Designing a nanobody against a DUF402 domain-containing protein

How does one binder satisfy both an aromatic patch and a cluster of carboxylates? The site on this target, a DUF402 domain-containing protein from the FCB group, has both. Aromatic rings gain from being covered, whereas carboxylates are costly to take out of water unless they find polar partners.

Target sequence: MCDLVARGTDWVVLSYVSNRAWEVAGALLPAGSQTLAFYQTDVAHVLWRMCAPSGNLKGHLFHICRDVQVEEHKVSYLDLLLDIWISSDGVVEVLDREDVDVCYREGKLGEADLKAIAAEEKRIVTHWPVLVREMDALLSDL

Starting nanobody: QVQLVESGGGLVQVGGSLRLSCVVSGSLLRLSDVGWYRQAPGKRREMVADINPFQNDDYAGSVKGRFTISRDNAKKTSYLQMNNVKPEDTGVYYCRLRRLSDYWGQGTQVTVSS

Folding the sequences together gives this model.
């Protein structure tokens, strides 16, 4: 269940509000926390901006992925498992790397996927402030 | 290996309650969709409940108001609380986790007796 916040030809921003508390990378997200999910065709990540019910930023979560498709009534992508958490204080944490290794050994990821994951991980870790500002700019035009 | 282990099944009387657990190896539970499915003898496996990473839950009409799905990411566990059980709730209950791929547990038997 989500609300449409904004969309363009090849991108969309969706809002999700949690029914219950949950956590990411040790950050507590109380019930009522809002996530703005940014999807854009041909971008190798999905970005979640997560705020407490008060509106306070908890952090940004980058999901490394491929095949992001933004269509009139759906968004689809292939989640490549590696996630990068950026805390409200700007601390970077890479999540779920061991799961990438497991899925590669199981044949669910290939060598090209590993190369794409590594390249996008480096790009995000290096340039995340710019990436966040670019996505925030989509919202400021509303 | 990604593993899902269900537990908590067994014999329960009509109108009773039972709680099923699904423990997920690794870190995958936190950001995955989780579902519970059931299969009665001679029938197709059917969705019972699901919950997304944002803790939004949904239910099959036949269990709405009686069953509750939840997850505890710190314990890497999804729960299915079954209240006011009926004979038609008898079956093997499976935990499903969807992220890169579909992962299924081995199932746990629930038998509702009169």
């Amino acid at each position: 269940m989500c609300d449409l916040v904004a969309r363009g030809t090849d991108w969309v921003v969706l809002s999700y509000v949690s029914n219950r508390a949950w956590e990411v990378a040790g950050a507590l997200l109380p019930a009522g926390s809002q996530t703005l999910a940014f999807y854009q065709t041909d971008v190798a990540h999905v970005l979640w901006r997560m705020c407490a019910p008060s509106g306070n930023l908890k952090g940004h979560l980058f999901h490394i992925c491929r095949d992001v498709q933004v269509e009139e009534h759906k968004v689809s992508y292939l989640d490549l498992l590696l996630d990068i958490w950026i805390s409200s204080d700007g601390v970077v944490e890479v999540l779920d790397r061991e799961d990438v290794d497991v899925c590669y050994r199981e044949g669910k990821l290939g060598e090209a996927d590993l190369k794409a994951i590594a390249a996008e991980e480096k790009r995000i870790v290096t340039h995340w402030p710019v990436l966040v500002r670019e996505m925030d700019a989509l919202l400021s035009d509303l | 290996q990604v593993q899902l282990v269900e537990s908590g099944g067994g014999l329960v009387q009509v109108g009773g309650s039972l709680r099923l657990s699904c423990v997920v190896s690794g870190s995958l539970l936190r950001l995955s969709d989780v579902g519970w499915y059931r299969q009665a003898p001679g029938k197709r496996r059917e969705m019972v409940a699901d919950i997304n990473p944002f803790q939004n839950d949904d239910y099959a009409g036949s269990v709405k108001g009686r069953f509750t799905i939840s997850r505890d990411n710190a314990k890497k566990t999804s729960y299915l609380q079954m209240n006011n059980v009926k004979p038609e709730d008898t079956g093997v209950y499976y935990c499903r986790l969807r992220r890169l791929s579909d992962y299924w547990g081995q199932g746990t038997q629930v038998t509702v007796s009169s």

Numbering is sequential along each chain and follows no antibody scheme. Initially, the binder's Phe54 in CDR2 lies among target aromatics, while its Arg30 in CDR1 and Arg99 in CDR3 meet target aspartates. Each round mutates the best binder so far, called the reference, and is judged against it. All structures and binding effects here come from computation, not experiment.

1. What do Q55Y and D57E do in CDR2? The pair scores above the start and becomes the reference. Tyr55 lies against target Arg20 and Trp22, as glutamine did, and adds a backbone hydrogen bond to target Asn19. The binder's Leu31 and Pro53 now reach that tryptophan too. Target Arg20 meanwhile loses its salt bridge to position 57 and its bond to the backbone of binder Ile69. Better packing may outweigh these losses, though neither mutation can be credited alone.

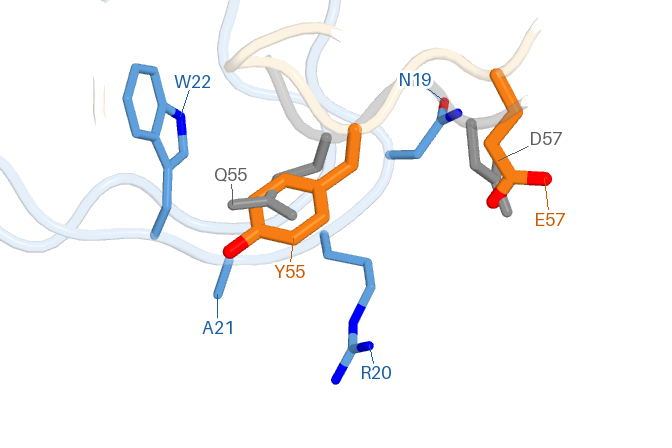
Q55Y and D57E, with old side chains in gray, new ones in orange, and target Asn19, Arg20 and Trp22 in blue. Dashes in these pictures mark polar contacts in a single prediction; the text counts only contacts that most of the models share.

2. How does the design respond to S27D with F54S? It ranks far lower, and no reliable binding pose emerges. In the reference, Ser27 hydrogen-bonds to target Asp96 and Asp99, and Phe54 nestles among target Tyr16, Ser18, Trp22, Thr35 and Trp48. An aspartate could repel the acids, while serine cannot fill the space of a ring.

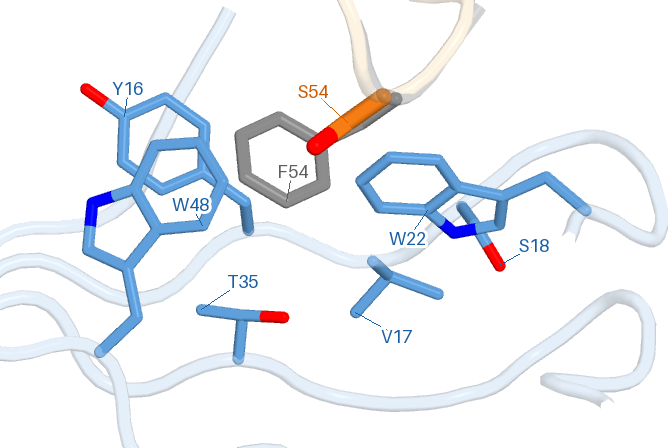
F54S overlaid on the earlier pose, with target Tyr16, Trp22 and Trp48.

3. What about L31F, in CDR1? This mutation is predicted to be beneficial and is carried forward. Leucine touches target Trp22 and Leu61; phenylalanine keeps both and extends to target Val24, His63, Asp83 and Leu95. The broader, flat side chain probably fills a largely hydrophobic surface that leucine only partly covers.

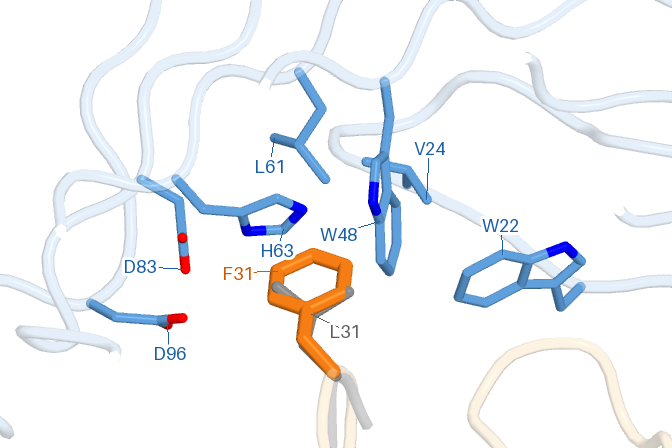
L31F among target Trp22, Val24, Leu61 and His63.

4. Where do F54E and R99H leave the design? It falls far below the reference, with its placement on the target uncertain. Glutamate brings a charge to the aromatic patch that Phe54 occupies. Histidine, shorter than arginine and mostly neutral, is unlikely to reproduce Arg99's salt bridges to target Asp79 and Asp83. Either change could explain the fall.

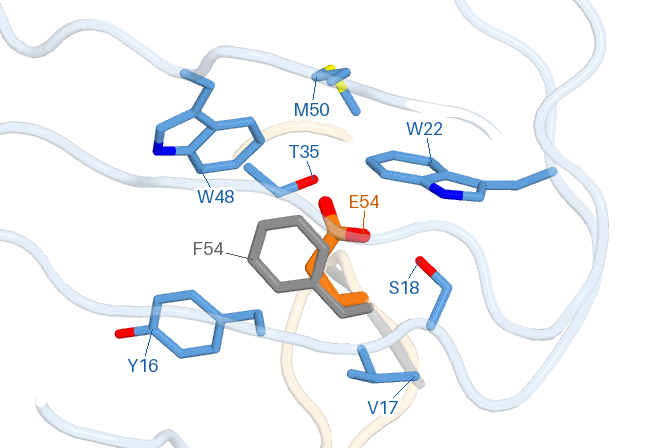
F54E overlaid on the earlier pose, with target Tyr16, Trp22 and Trp48.

5. What follows from combining N56T and L100W? The prediction is strongly deleterious. Thr56 still touches target Met1 but lacks asparagine's hydrogen bond to the backbone of target Val17. Trp100 keeps target Lys108 and Leu109 but trades Leu78, Leu81 and Cys103 for Asp79 and Leu80, gaining a backbone hydrogen bond to that aspartate. The new contacts apparently do not repay those lost.

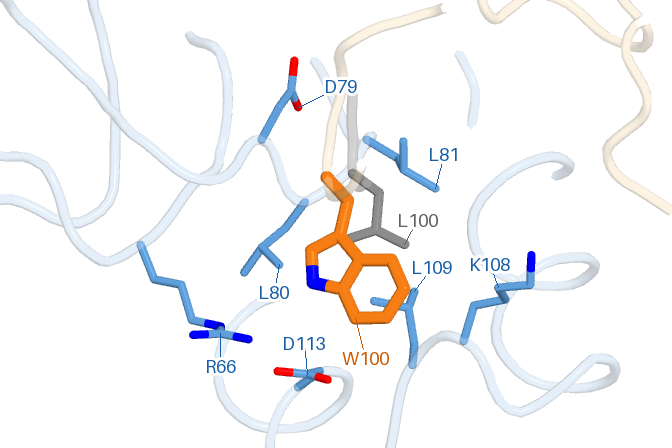
L100W beside target Asp79, Leu80, Lys108 and Leu109.

6. Suppose two side chains shrink, through Y55G and R99S? The variant scores far below the reference, and the complex cannot be modelled with confidence. Glycine removes the ring resting on target Arg20 and Trp22 and may loosen CDR2. Serine has neither the reach nor the charge that Arg99 offers the target's aspartates.

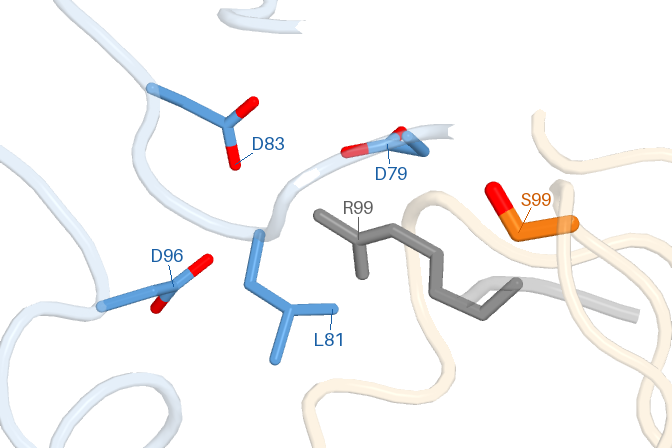
R99S overlaid on the earlier pose, with target Asp79, Leu81, Asp83 and Asp96.

7. How does P53K fare alone? It ranks much lower. Proline contacts target Trp22 and Trp48, whereas lysine retains only Trp48. A new salt bridge between binder Glu57 and target Arg20 does not rescue the variant. Proline's compact ring may both fit the tryptophans and hold the loop in shape.

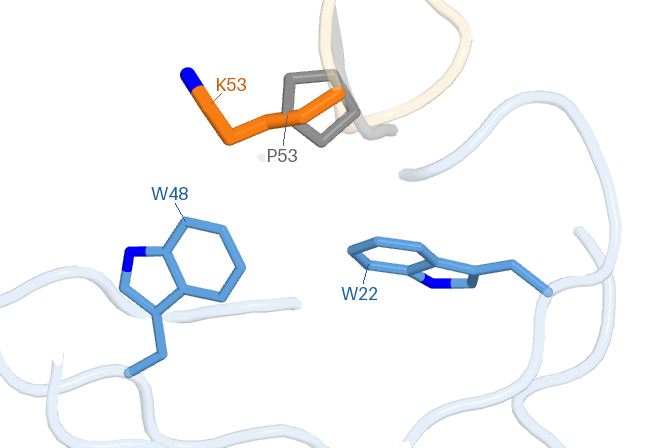
P53K beside target Trp22 and Trp48.

8. And I51D, in the same loop? It is predicted to be highly deleterious, leaving no dependable pose. Ile51 has no persistent contact with the target, so lost contacts do not explain the result. This position usually faces into a nanobody's body, where a charge might disturb the support for CDR2.

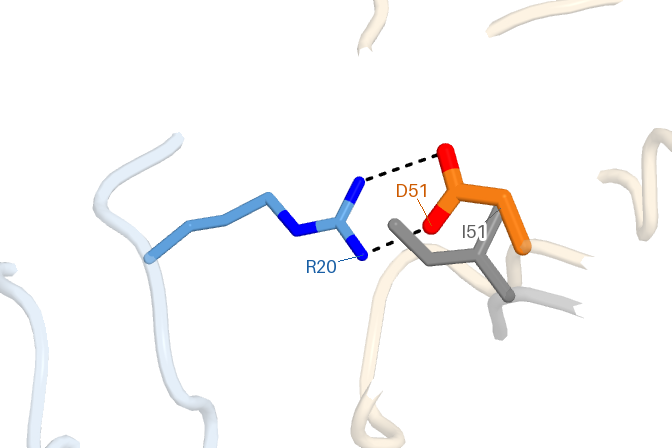
I51D shown with target Arg20.

9. What happens when N56T is paired with E57I? The design scores far below the reference. Thr56 hydrogen-bonds to the target backbone at Met1 instead of Val17, and binder Phe54 and Tyr55 lose their backbone bonds to target Asn19. Neither glutamate nor isoleucine at 57 makes lasting contact. The pair seems to disturb the loop's alignment with the target.

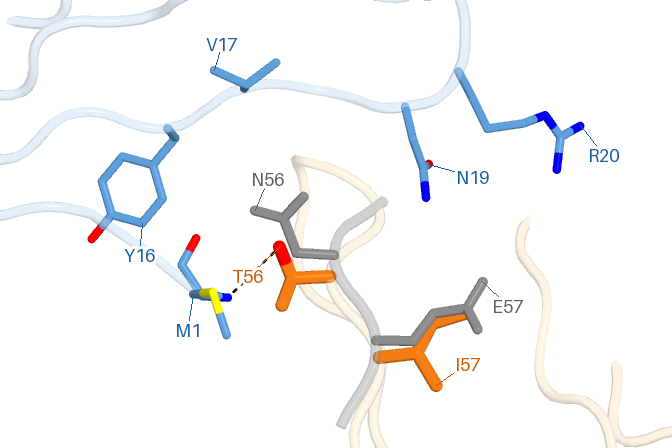
N56T and E57I with target Met1, Val17, Asn19 and Arg20.

10. What comes of two tyrosines, F54Y and N56Y? They rank far lower, without a well-defined complex. Tyr54 adds only a hydroxyl, but Phe54's niche among the target aromatics may have no room or partner for it. Tyr56 replaces the small amide that bonds to target Val17. The blame cannot be divided between them.

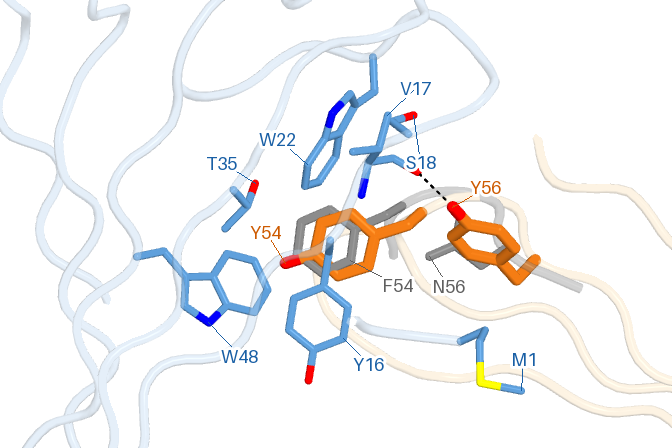
F54Y and N56Y with target Tyr16, Val17, Trp22 and Trp48.

11. How do R30M and F54A compare with the reference? They score far below it, and the binding geometry is unresolved. Methionine cannot form Arg30's salt bridge to target Asp96, and alanine leaves only a methyl where Phe54 meets the aromatic patch. Both parts of the site probably lose a partner.

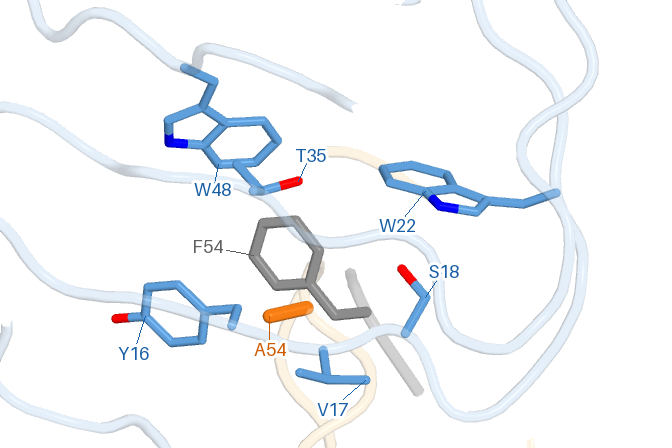
F54A overlaid on the earlier pose, with target Tyr16, Trp22 and Trp48.

12. What does R99Y do by itself? The predicted effect is severely deleterious, with no trustworthy pose. Arg99 forms salt bridges to target Asp79 and Asp83 and hydrogen-bonds to the backbone of target Leu81. Tyrosine offers bulk without charge. The histidine and serine variants fit the same inference: this acidic spot favors a long, positive side chain.

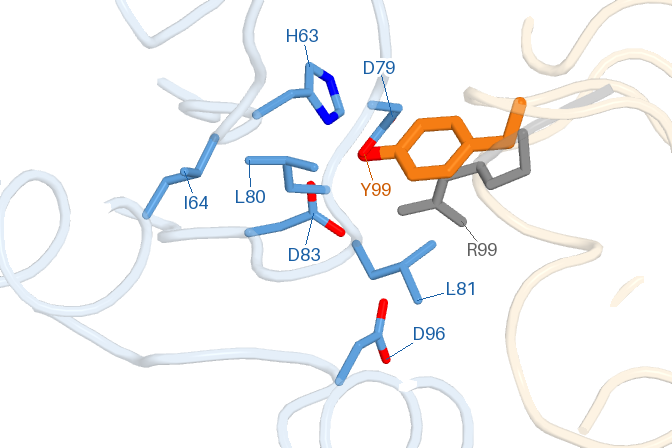
R99Y overlaid on the earlier pose, with target Asp79, Leu81 and Asp83.

13. Where does S27K with N56I land? It ranks much lower than the reference. Lys27 keeps serine's backbone hydrogen bond to target Asp99 but gains no salt bridge. Ile56 touches target Met1 yet loses the bond to target Val17, and binder Leu100 slips off target Leu81. The missing Val17 bond, shared with both Thr56 variants, is a plausible cause.

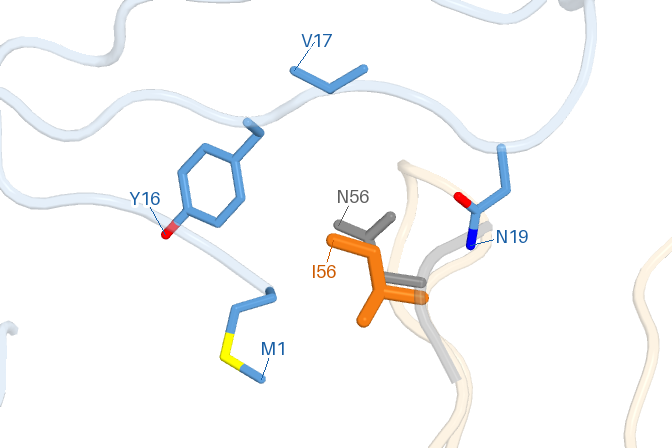
N56I beside target Met1, Tyr16, Val17 and Asn19.

14. What is the effect of S101R in CDR3? It is predicted to be about neutral, so the reference keeps serine. Ser101 only grazes target Lys108, while arginine rests on target Leu78. Its charge finds no acidic partner, which may be why so little changes.

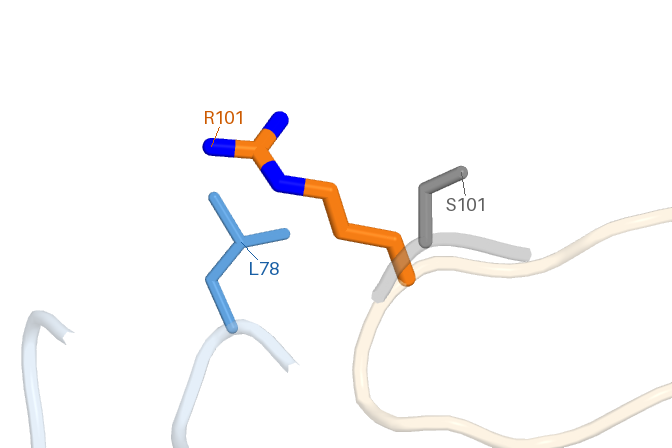
S101R beside target Leu78, with the old binder overlaid on the new pose.

15. What do L28N and Y55H bring together? They rank higher and become the reference. Leu28's nonpolar contact with target Asp99 gives way to a hydrogen bond from Asn28 to target Asp96, chemistry that seems better suited to an acidic surface. His55 retains tyrosine's contacts with target Asn19 and Arg20 but not Trp22. Elsewhere, binder Asn56 gains a hydrogen bond to target Asn19, and binder Arg99 gains salt bridges to target Asp96 and Asp99. The binder's N-terminus loses some contact with target Glu106, and its Ser27 no longer bonds to target Asp99. The improvement belongs to the pair.

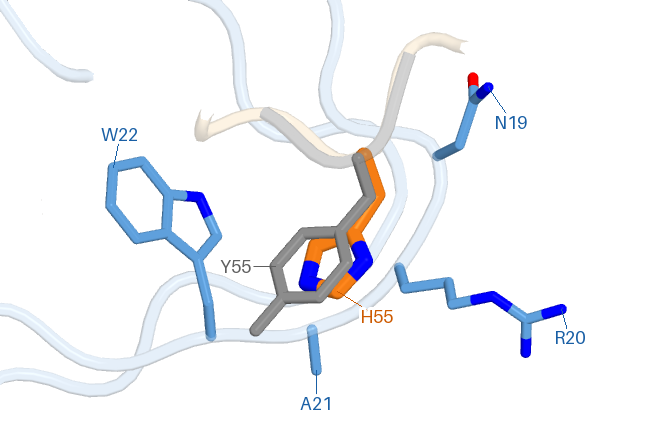
Y55H beside target Asn19, Arg20 and Trp22.

16. How about P53I with N56Q? This pair scores far below the reference, and no convincing pose is found. Isoleucine is nonpolar but lacks the ring that Pro53 sets against target Trp22 and Trp48. Glutamine preserves the amide of Asn56, but its extra methylene may misplace the hydrogen bonds to target Val17 and Asn19.

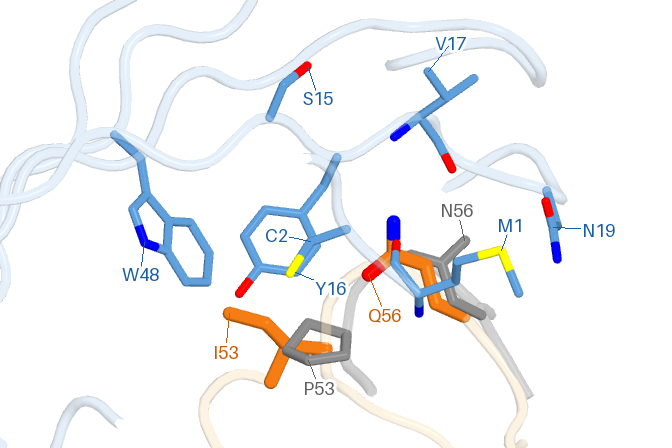
P53I and N56Q overlaid on the earlier pose, with target Val17, Asn19 and Trp48.

The best design is that of round 15, which carries L28N, L31F, Q55H and D57E. It ranks far higher than the start, and its interface is predicted with confidence.

Final sequence: QVQLVESGGGLVQVGGSLRLSCVVSGSNLRFSDVGWYRQAPGKRREMVADINPFHNEDYAGSVKGRFTISRDNAKKTSYLQMNNVKPEDTGVYYCRLRRLSDYWGQGTQVTVSS

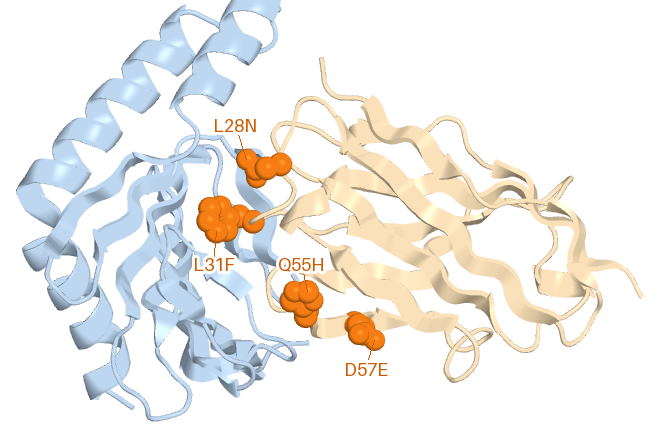
The final complex, with the target pale blue, the binder pale orange, and side chains that differ from the start as orange spheres.

So what does this target want from a binder? On the aromatic patch around target Trp22 and Trp48, the predictions favor nonpolar rings: the binder's Phe31, Pro53 and Phe54. Single mutations support the first two, while Phe54 is only ever changed in pairs. Alongside, they favor backbone hydrogen bonds to target Asn19 and a short amide at binder position 56 to reach target Val17, again on paired evidence.

Facing the target's aspartates, the predictions favor positive charge and hydrogen-bond donors, most clearly binder Arg99, accompanied by Arg30 and Asn28. Binder Leu100 supplies an aliphatic side chain for target Leu81, Cys103 and Leu109, while position 101 accepts serine or arginine. The predictions argue against removing the charge at binder position 99, introducing one at 51 or 53, or assuming that close relatives can stand in for Phe54 and Asn56.